Refining a nanobody against a Brachyspira protein

The target is a polymerase beta nucleotidyltransferase domain-containing protein from Brachyspira.

Target sequence: MLDEKIKEGIKNICSSYENIEHVILFGSRAMDREKYNSDIDLAVIGKFDLLFCERLKEELSELPTLLKFDVISYNDIENQELINDIKNHGKIIYKK

Starting nanobody, numbered sequentially: QLQLQESGPGLVKPSETLSLTCTVSGGSINSGGYFWSWIRQPPGKGLEWIGHILSSGITNYNPSLKNRVTISVDTSKNQFSLKLSSVTAADTAVYYCARSELLGTEYDSRGQGTLVTVSS

Predicted complex (target, then binder):
Amino acid sequence: MLDEKIKEGIKNICSSYENIEHVILFGSRAMDREKYNSDIDLAVIGKFDLLFCERLKEELSELPTLLKFDVISYNDIENQELINDIKNHGKIIYKK
Amino acid sequence: QLQLQESGPGLVKPSETLSLTCTVSGGSINSGGYFWSWIRQPPGKGLEWIGHILSSGITNYNPSLKNRVTISVDTSKNQFSLKLSSVTAADTAVYYCARSELLGTEYDSRGQGTLVTVSS
């Protein structure tokens, strides 16, 4: 689960990008199995150039948290187990 | 109330392109939050996911078919389509179009299906 202030920070940053359609939280935090220091795993849906996810990750890292962000493009995922995990346990946290 | 209907030729020659259109009624493809999918069922076999498209045009394809598949959407006609190139007899199947939410594993709407036979 995410702290509400961090969730709002993610939404505010993502809303500045017209090319982000959805953001899905996945991983341990989406399943309520996180440790206090677990990463924040985000899958983004949209049309992105090669470096977009790294730029977004860097911008998110400026939020007031010590937690690390992992940002991946949903459309670029090749691992079917990961896709199934996102579909089964993900939580939509931003919608344009 | 949402309805999906497949249309296109039922017979395709080997090496040619299979082309199908799904017409959506009782709802709009432009309403976000959905995958618009093509699936197929070869005779005597299980369902196989071919790929999907979002209303924005973003696609994802079954890796085993990726080199031969194009899925497109025309929101002004409330339609999305499948092209499968270089077909062989192995592509003979009942083809369905379907809708699902971004999360979850179930299709909440599916067409009646159309048989496409690949034969000389």

All structures and binding outcomes here are computational estimates, and none has been measured.

Q: Round 1 makes L54K and S56D in the binder's CDR2. Leu54 grazes target Glu21 and Ile45, and Ser56 hydrogen bonds to that glutamate. What happens?

A: Computed binding goes down sharply, and the starting nanobody remains the working design. The variant has no reliable pose, so repulsion between its Asp56 and target Glu21 is only a possible cause.

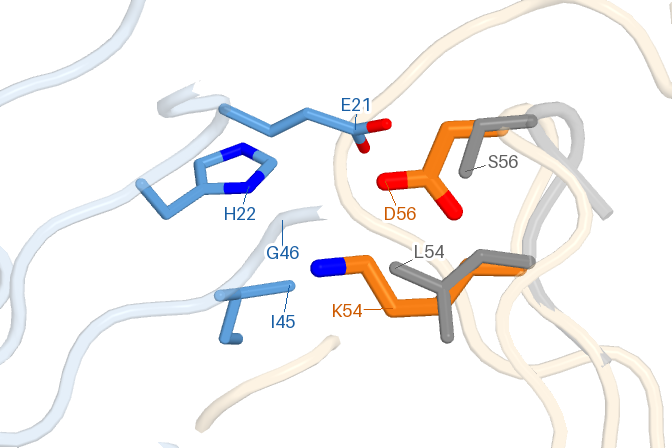
L54K and S56D laid onto the earlier pose, with old side chains gray, new ones orange, and target Glu21, His22, Ile45 and Gly46 blue. Each close-up shows one of several predicted models, with close polar atoms joined by dashes; the text goes by what most predictions agree on, which may be fewer bonds.

Q: Round 2 tries T59S and L103R. Thr59 brushes target Asn75, while Leu103 in CDR3 nestles against target Ile24, Ile86, Gly90, Lys91 and Ile92. How does the pair fare?

A: It comes out far behind in the prediction and cannot be placed with confidence. A patch rich in isoleucine probably offers little to a charged arginine.

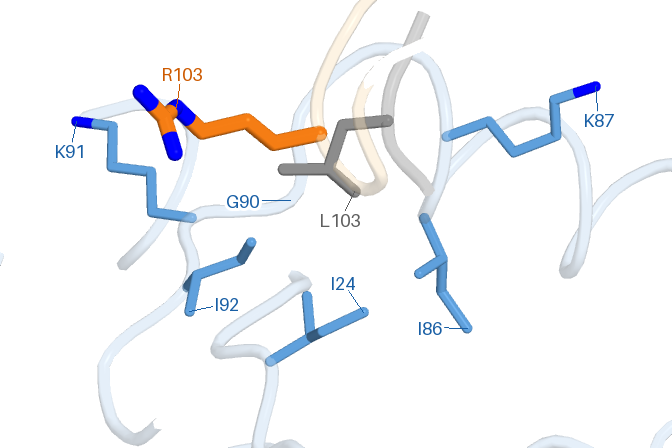
L103R with target Ile24, Ile86, Lys91 and Ile92.

Q: Round 3 makes G32Y and G33K in CDR1. Gly32 has no lasting contact, and Gly33 just reaches target His22. What do side chains here do?

A: The modelled interaction gets weaker, with no dependable pose. The loop may need glycine's flexibility, or the new lysine may be repelled by target Lys95 and Lys96.

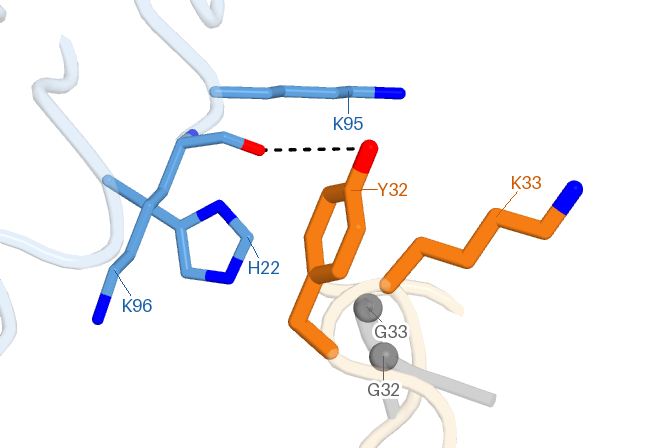
G32Y and G33K with target His22, Lys95 and Lys96.

Q: Round 4 brings S56H and S100H. Ser56 hydrogen bonds to target Glu21, and Ser100 in CDR3 skims target Lys87. Which way does the prediction move?

A: Computed binding goes far down. The histidines may crowd spaces that fit serine, though there is no trustworthy pose to confirm it.

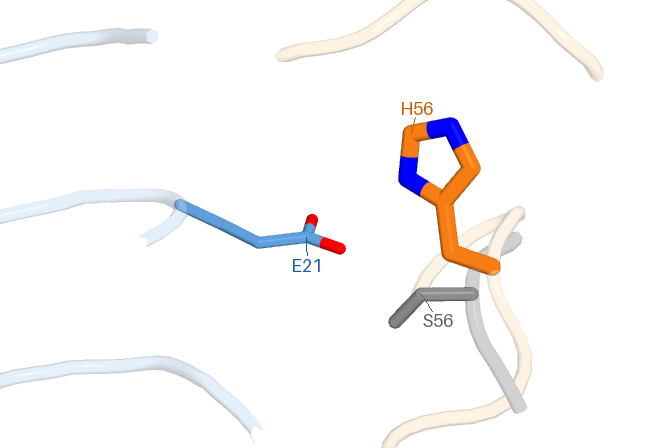
S56H with target Glu21.

Q: Round 5 pairs I58Y with G104W. Ile58 in CDR2 rests on target Gly46 and Asn75, and Gly104 in CDR3 hydrogen bonds to target Lys87, backbone to backbone. What follows?

A: The modelled interaction gets much weaker, and the pose becomes uncertain. Glycine lets backbones approach closely, which tryptophan would likely hinder, although the tyrosine may also contribute.

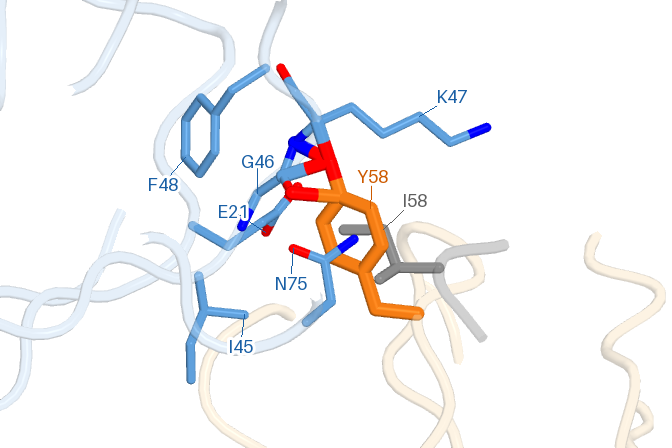
I58Y with target Glu21, Gly46, Lys47 and Asn75.

Q: Round 6 makes L103P and G104D, replacing the leucine on the target's isoleucine patch and the glycine bonded to target Lys87. What is the result?

A: The variant falls far behind in the prediction, without a convincing pose. Proline restricts the backbone and aspartate is less flexible than glycine, so together they may distort CDR3.

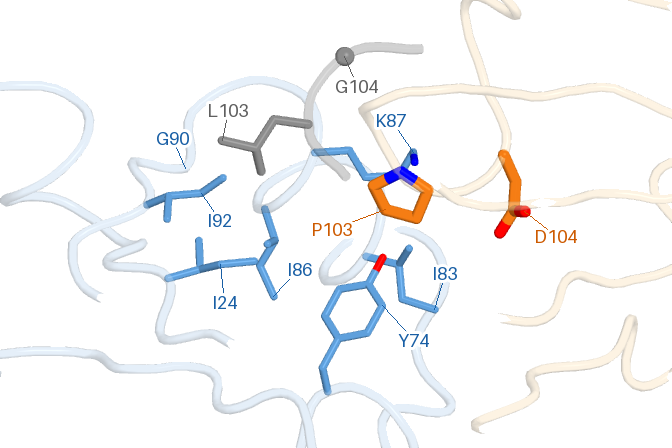
L103P and G104D laid onto the earlier pose, with target Ile24, Ile86, Lys87 and Ile92.

Q: Round 7 tries G57Y and L102I. Gly57 in CDR2 has no consistent partner, and Leu102 in CDR3 leans on target His22. How does this compare?

A: Computed binding goes up, and both changes enter the working design. Tyr57 hydrogen bonds to target Glu21 and lies against it and target Lys47. Ile102 keeps target His22 and adds Ile45. Elsewhere in the binder, Ser55 takes over from Ser56 in bonding to target Glu21, Ile58 meets the same glutamate, and Thr59 gains a backbone hydrogen bond with target Asn75.

Tyrosine probably suits this spot because it offers a hydroxyl to the carboxylate and a ring to the lysine's hydrocarbon stem. Still, this round cannot divide the credit between the changes.

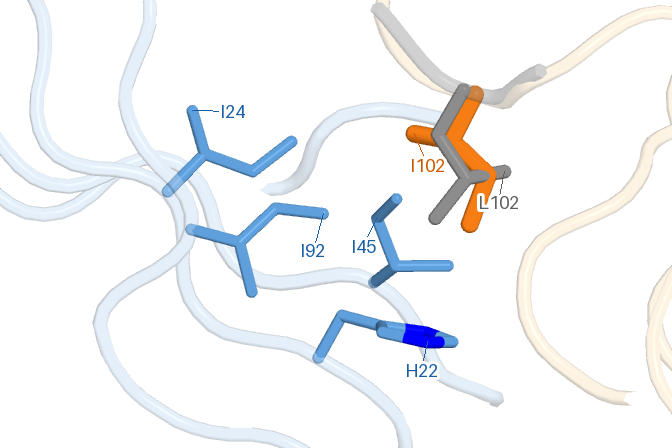
L102I with target His22, Ile24, Ile45 and Ile92.

Q: Round 8 makes G33D and E101G. Gly33 lightly touches target His22 and Lys95, and Glu101 in CDR3 grazes target Lys87. What does adding one acid and removing another do?

A: The modelled interaction gets stronger, and this becomes the working design. Asp33 forms a salt bridge with target Lys95, while Gly101 makes no lasting contact. Binder Gly32 gains a backbone hydrogen bond with target His22, and Ile102 trades target Ile45 for Ile92. Binder Phe35 and Tyr57 lose their packing against target Tyr74 and Glu21, respectively.

The charge pair is a plausible reason, though a more flexible CDR3 could matter too.

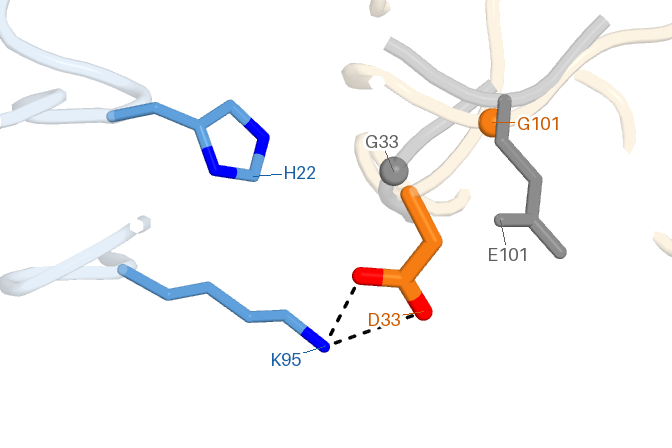
G33D and E101G with target His22 and Lys95.

Q: Round 9 tries Y57G and I58V. Tyr57 bonds to target Glu21 and lies along Lys47, while Ile58 sits on target Glu21 and Gly46. Where does this land?

A: It comes out behind in the prediction and is dropped. Val58 keeps the same partners, but Gly57 holds none. The serine bond to target Glu21 shifts back from binder Ser55 to Ser56, and binder Phe35 meets target Ile45. Losing the tyrosine's contacts seems the likelier cost.

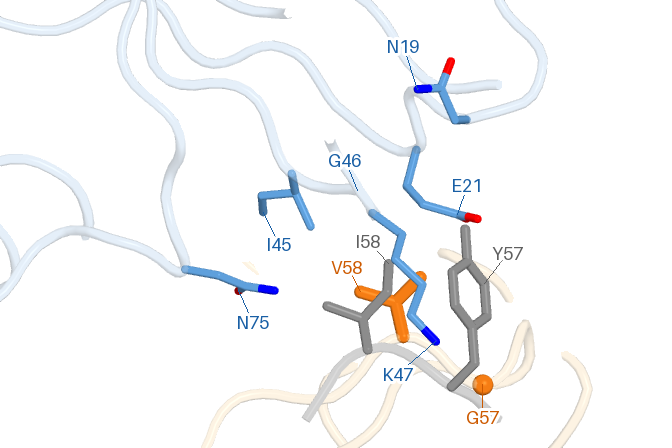
Y57G and I58V with target Glu21, Gly46 and Lys47.

Q: Round 10 makes G32P and F35R in CDR1. Gly32 has a backbone bond with target His22, and Phe35 brushes target Ile45 and Tyr74. What happens?

A: Computed binding drops steeply, leaving no credible pose. Proline may bend the loop away from that bond, and arginine may fit poorly beside those largely nonpolar side chains.

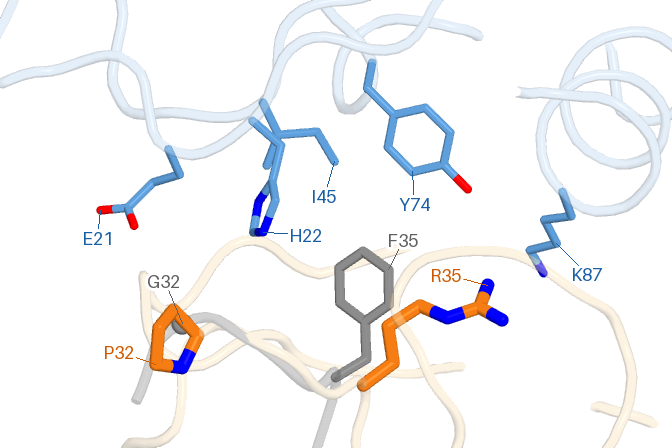
G32P and F35R with target His22, Ile45 and Tyr74.

Q: Round 11 combines I58H and G104W. Ile58 contacts target Glu21 and Gly46, and Gly104 bonds to the backbone of target Lys87. How does it go?

A: The modelled interaction gets far weaker, and the placement is unreliable. Sharing G104W with round 5 makes tryptophan a suspect, but both rounds also replace binder Ile58.

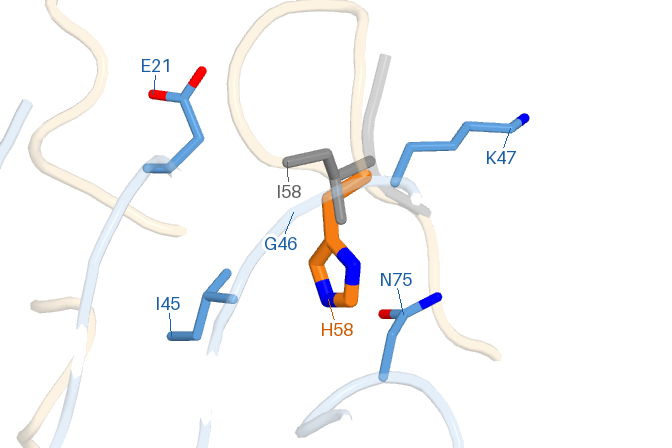
I58H laid onto the earlier pose, with target Glu21, Gly46 and Asn75.

Q: Round 12 tries S55I and Y57W. Both old residues hydrogen bond to target Glu21, and the tyrosine also rests on target Lys47. What is the effect?

A: Computed binding goes down a long way. Ile55 touches target Glu21 and Trp57 keeps target Lys47, but both hydrogen bonds vanish, as does binder Ile58's contact with the glutamate. The carboxylate apparently needs well-placed polar partners.

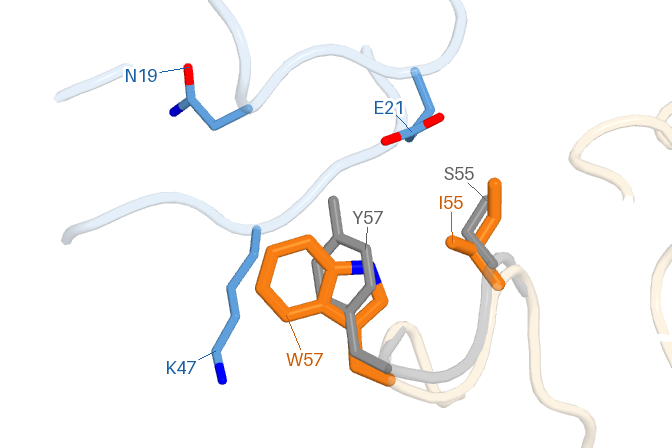
S55I and Y57W with target Asn19, Glu21 and Lys47.

Q: Round 13 makes N60S and G104D. Asn60 in CDR2 lies against target Asn75, and Gly104 bonds to target Lys87. Ahead or behind?

A: Behind in the prediction. Both new residues only graze those partners, and the backbone bonds to target Lys87 and Asn75 disappear. Binder Phe35 gains target Tyr74 and Leu103 gains target Ile86 and Lys87, but this packing seems not to repay the lost bonds.

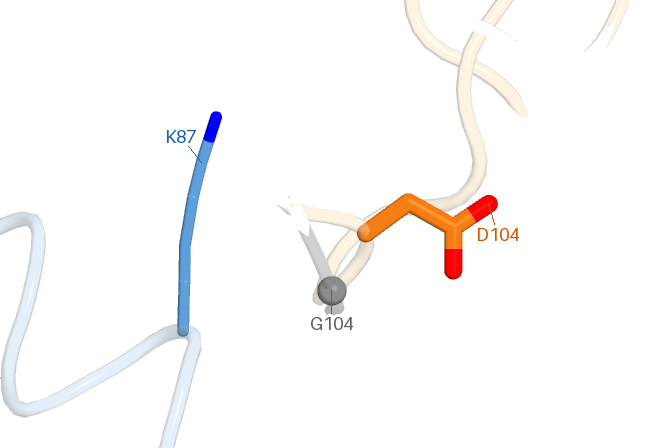
G104D with target Lys87.

Q: Round 14 brings G32R and L103F. Gly32 bonds to target His22, and Leu103 sits against target Ile24, Lys91 and Ile92. What do larger side chains do?

A: The modelled interaction gets weaker. Arg32 keeps the backbone bond and forms a salt bridge with target Glu21, but presses against the positive target Lys96. Phe103 adds target Lys87 and Gly90, while binder Ile102 loses target Ile92. Repulsion or crowding may outweigh the added contacts.

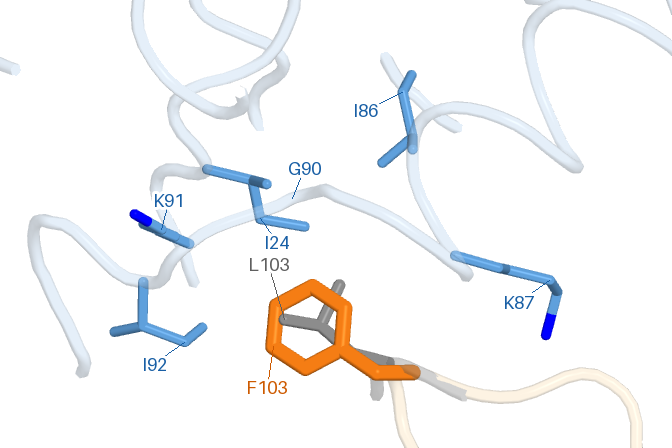
L103F with target Ile24, Lys87, Gly90, Lys91 and Ile92.

Q: Round 15 pairs G32E with Y57W. Gly32 bonds to target His22, and Tyr57 engages target Glu21 and Lys47. What comes of it?

A: The variant lands far behind in the prediction. Glu32 keeps the backbone bond and touches target Lys95, but puts negative charge near target Glu21. Trp57 again retains target Lys47 without the hydrogen bond. Both changes plausibly worsen the surroundings of the target's glutamate.

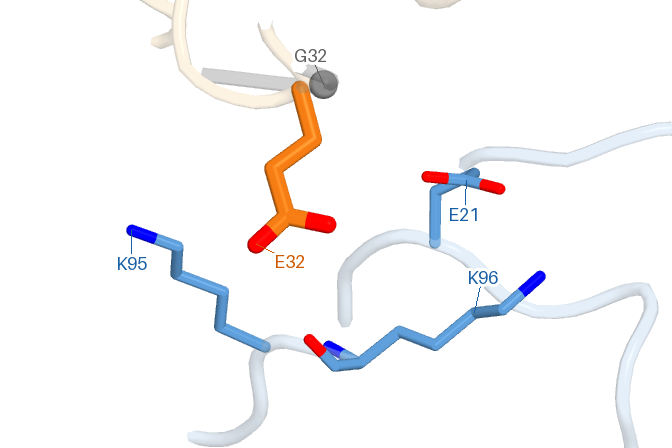
G32E with target Glu21, Lys95 and Lys96.

Q: Round 16 tries G32S and I58Y, where Gly32 bonds to target His22 and Ile58 rests on target Glu21 and Gly46. How does the prediction respond?

A: Computed binding goes down heavily. Ser32 preserves the backbone bond, Tyr58 bonds to target Glu21 and reaches Lys47, and binder Phe35 regains target Tyr74. However, binder Ser55 and Tyr57 both lose their bonds to the glutamate, suggesting that the new ring displaces its neighbours.

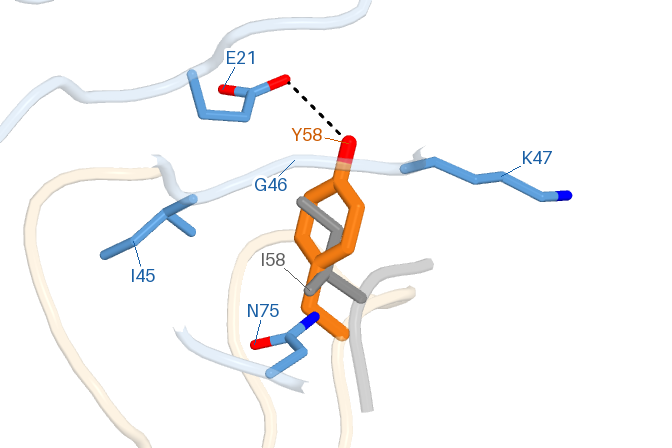
I58Y with target Glu21, Gly46 and Lys47.

Q: Round 17 makes D33W and S55K. Asp33 has a salt bridge with target Lys95, and Ser55 hydrogen bonds to target Glu21. What results?

A: The modelled interaction gets much weaker. Trp33 merely lies against target Lys95, while Lys55 forms a salt bridge with target Glu21. Binder Phe35 and Leu103 also gain target Tyr74 and Lys87, respectively. Losing the original charge pair may hurt, but the contacts do not explain so large a drop.

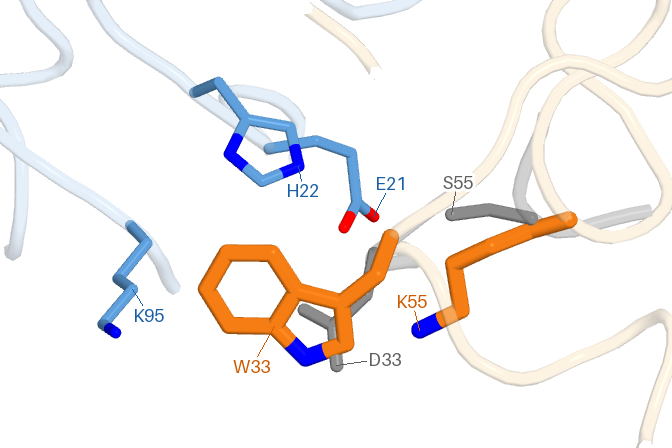
D33W and S55K with target Glu21, His22 and Lys95.

Q: Round 18 combines N60T and G104Y. Asn60 touches target Asn75, and Gly104 bonds to the backbone of target Lys87. How do they fare?

A: They come out far behind in the prediction. The new residues only skim those partners, and both backbone bonds lost in round 13 disappear again. A side chain at binder position 104 may block close approach, though the change at 60 could share the blame.

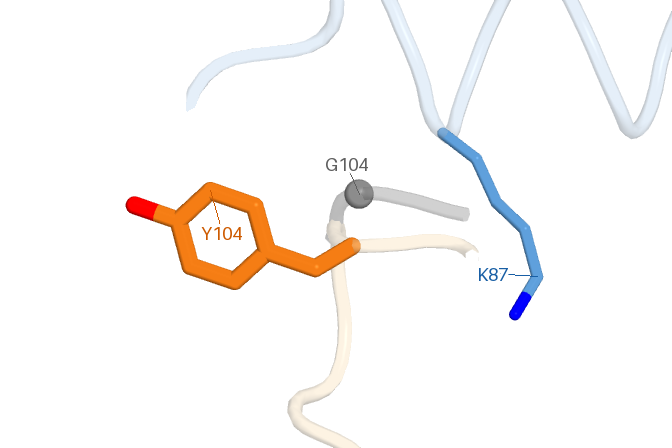
G104Y with target Lys87.

The best design overall is the working design from round 8, carrying G33D, G57Y, E101G and L102I. It comes out far ahead of the start in the prediction, with a confidently modelled interface.

Final sequence: QLQLQESGPGLVKPSETLSLTCTVSGGSINSGDYFWSWIRQPPGKGLEWIGHILSSYITNYNPSLKNRVTISVDTSKNQFSLKLSSVTAADTAVYYCARSGILGTEYDSRGQGTLVTVSS

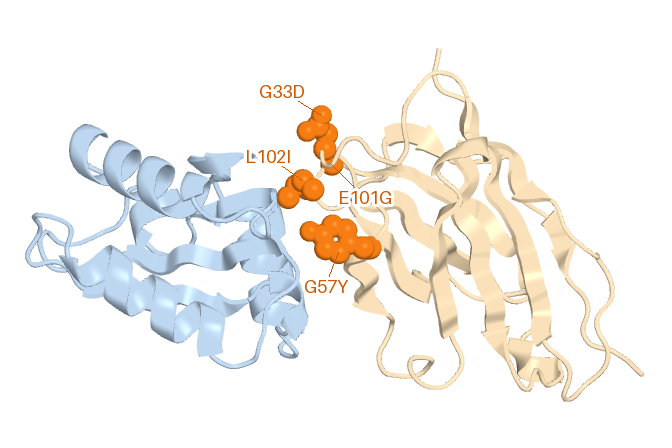
The final complex, with the target pale blue, the binder pale orange, and side chains that differ from the start as orange spheres.

The predictions favor a binder that engages this target with all three loops, although every change came paired, so each preference is an inference. In CDR1, they favor glycine at 32 for a backbone bond with target His22, and aspartate at 33 facing target Lys95. In CDR2, they favor hydroxyls from Ser55 and Tyr57 around target Glu21, with the ring against target Lys47. Isoleucine at 58 covers target Glu21 and Gly46, while binder Thr59 and Asn60 hold target Asn75. In CDR3, they favor aliphatic Ile102 and Leu103 on the target strands bearing His22, Ile24, Lys91 and Ile92, followed by glycine at 104 to meet the backbone of target Lys87.

The predictions argue against replacing the binder's glycines at 32 and 104, putting rings at 58, putting charge, proline or a ring at 103, and giving up the hydroxyls or adding acid near target Glu21. Extra contacts are not expected to help when they cost these existing bonds.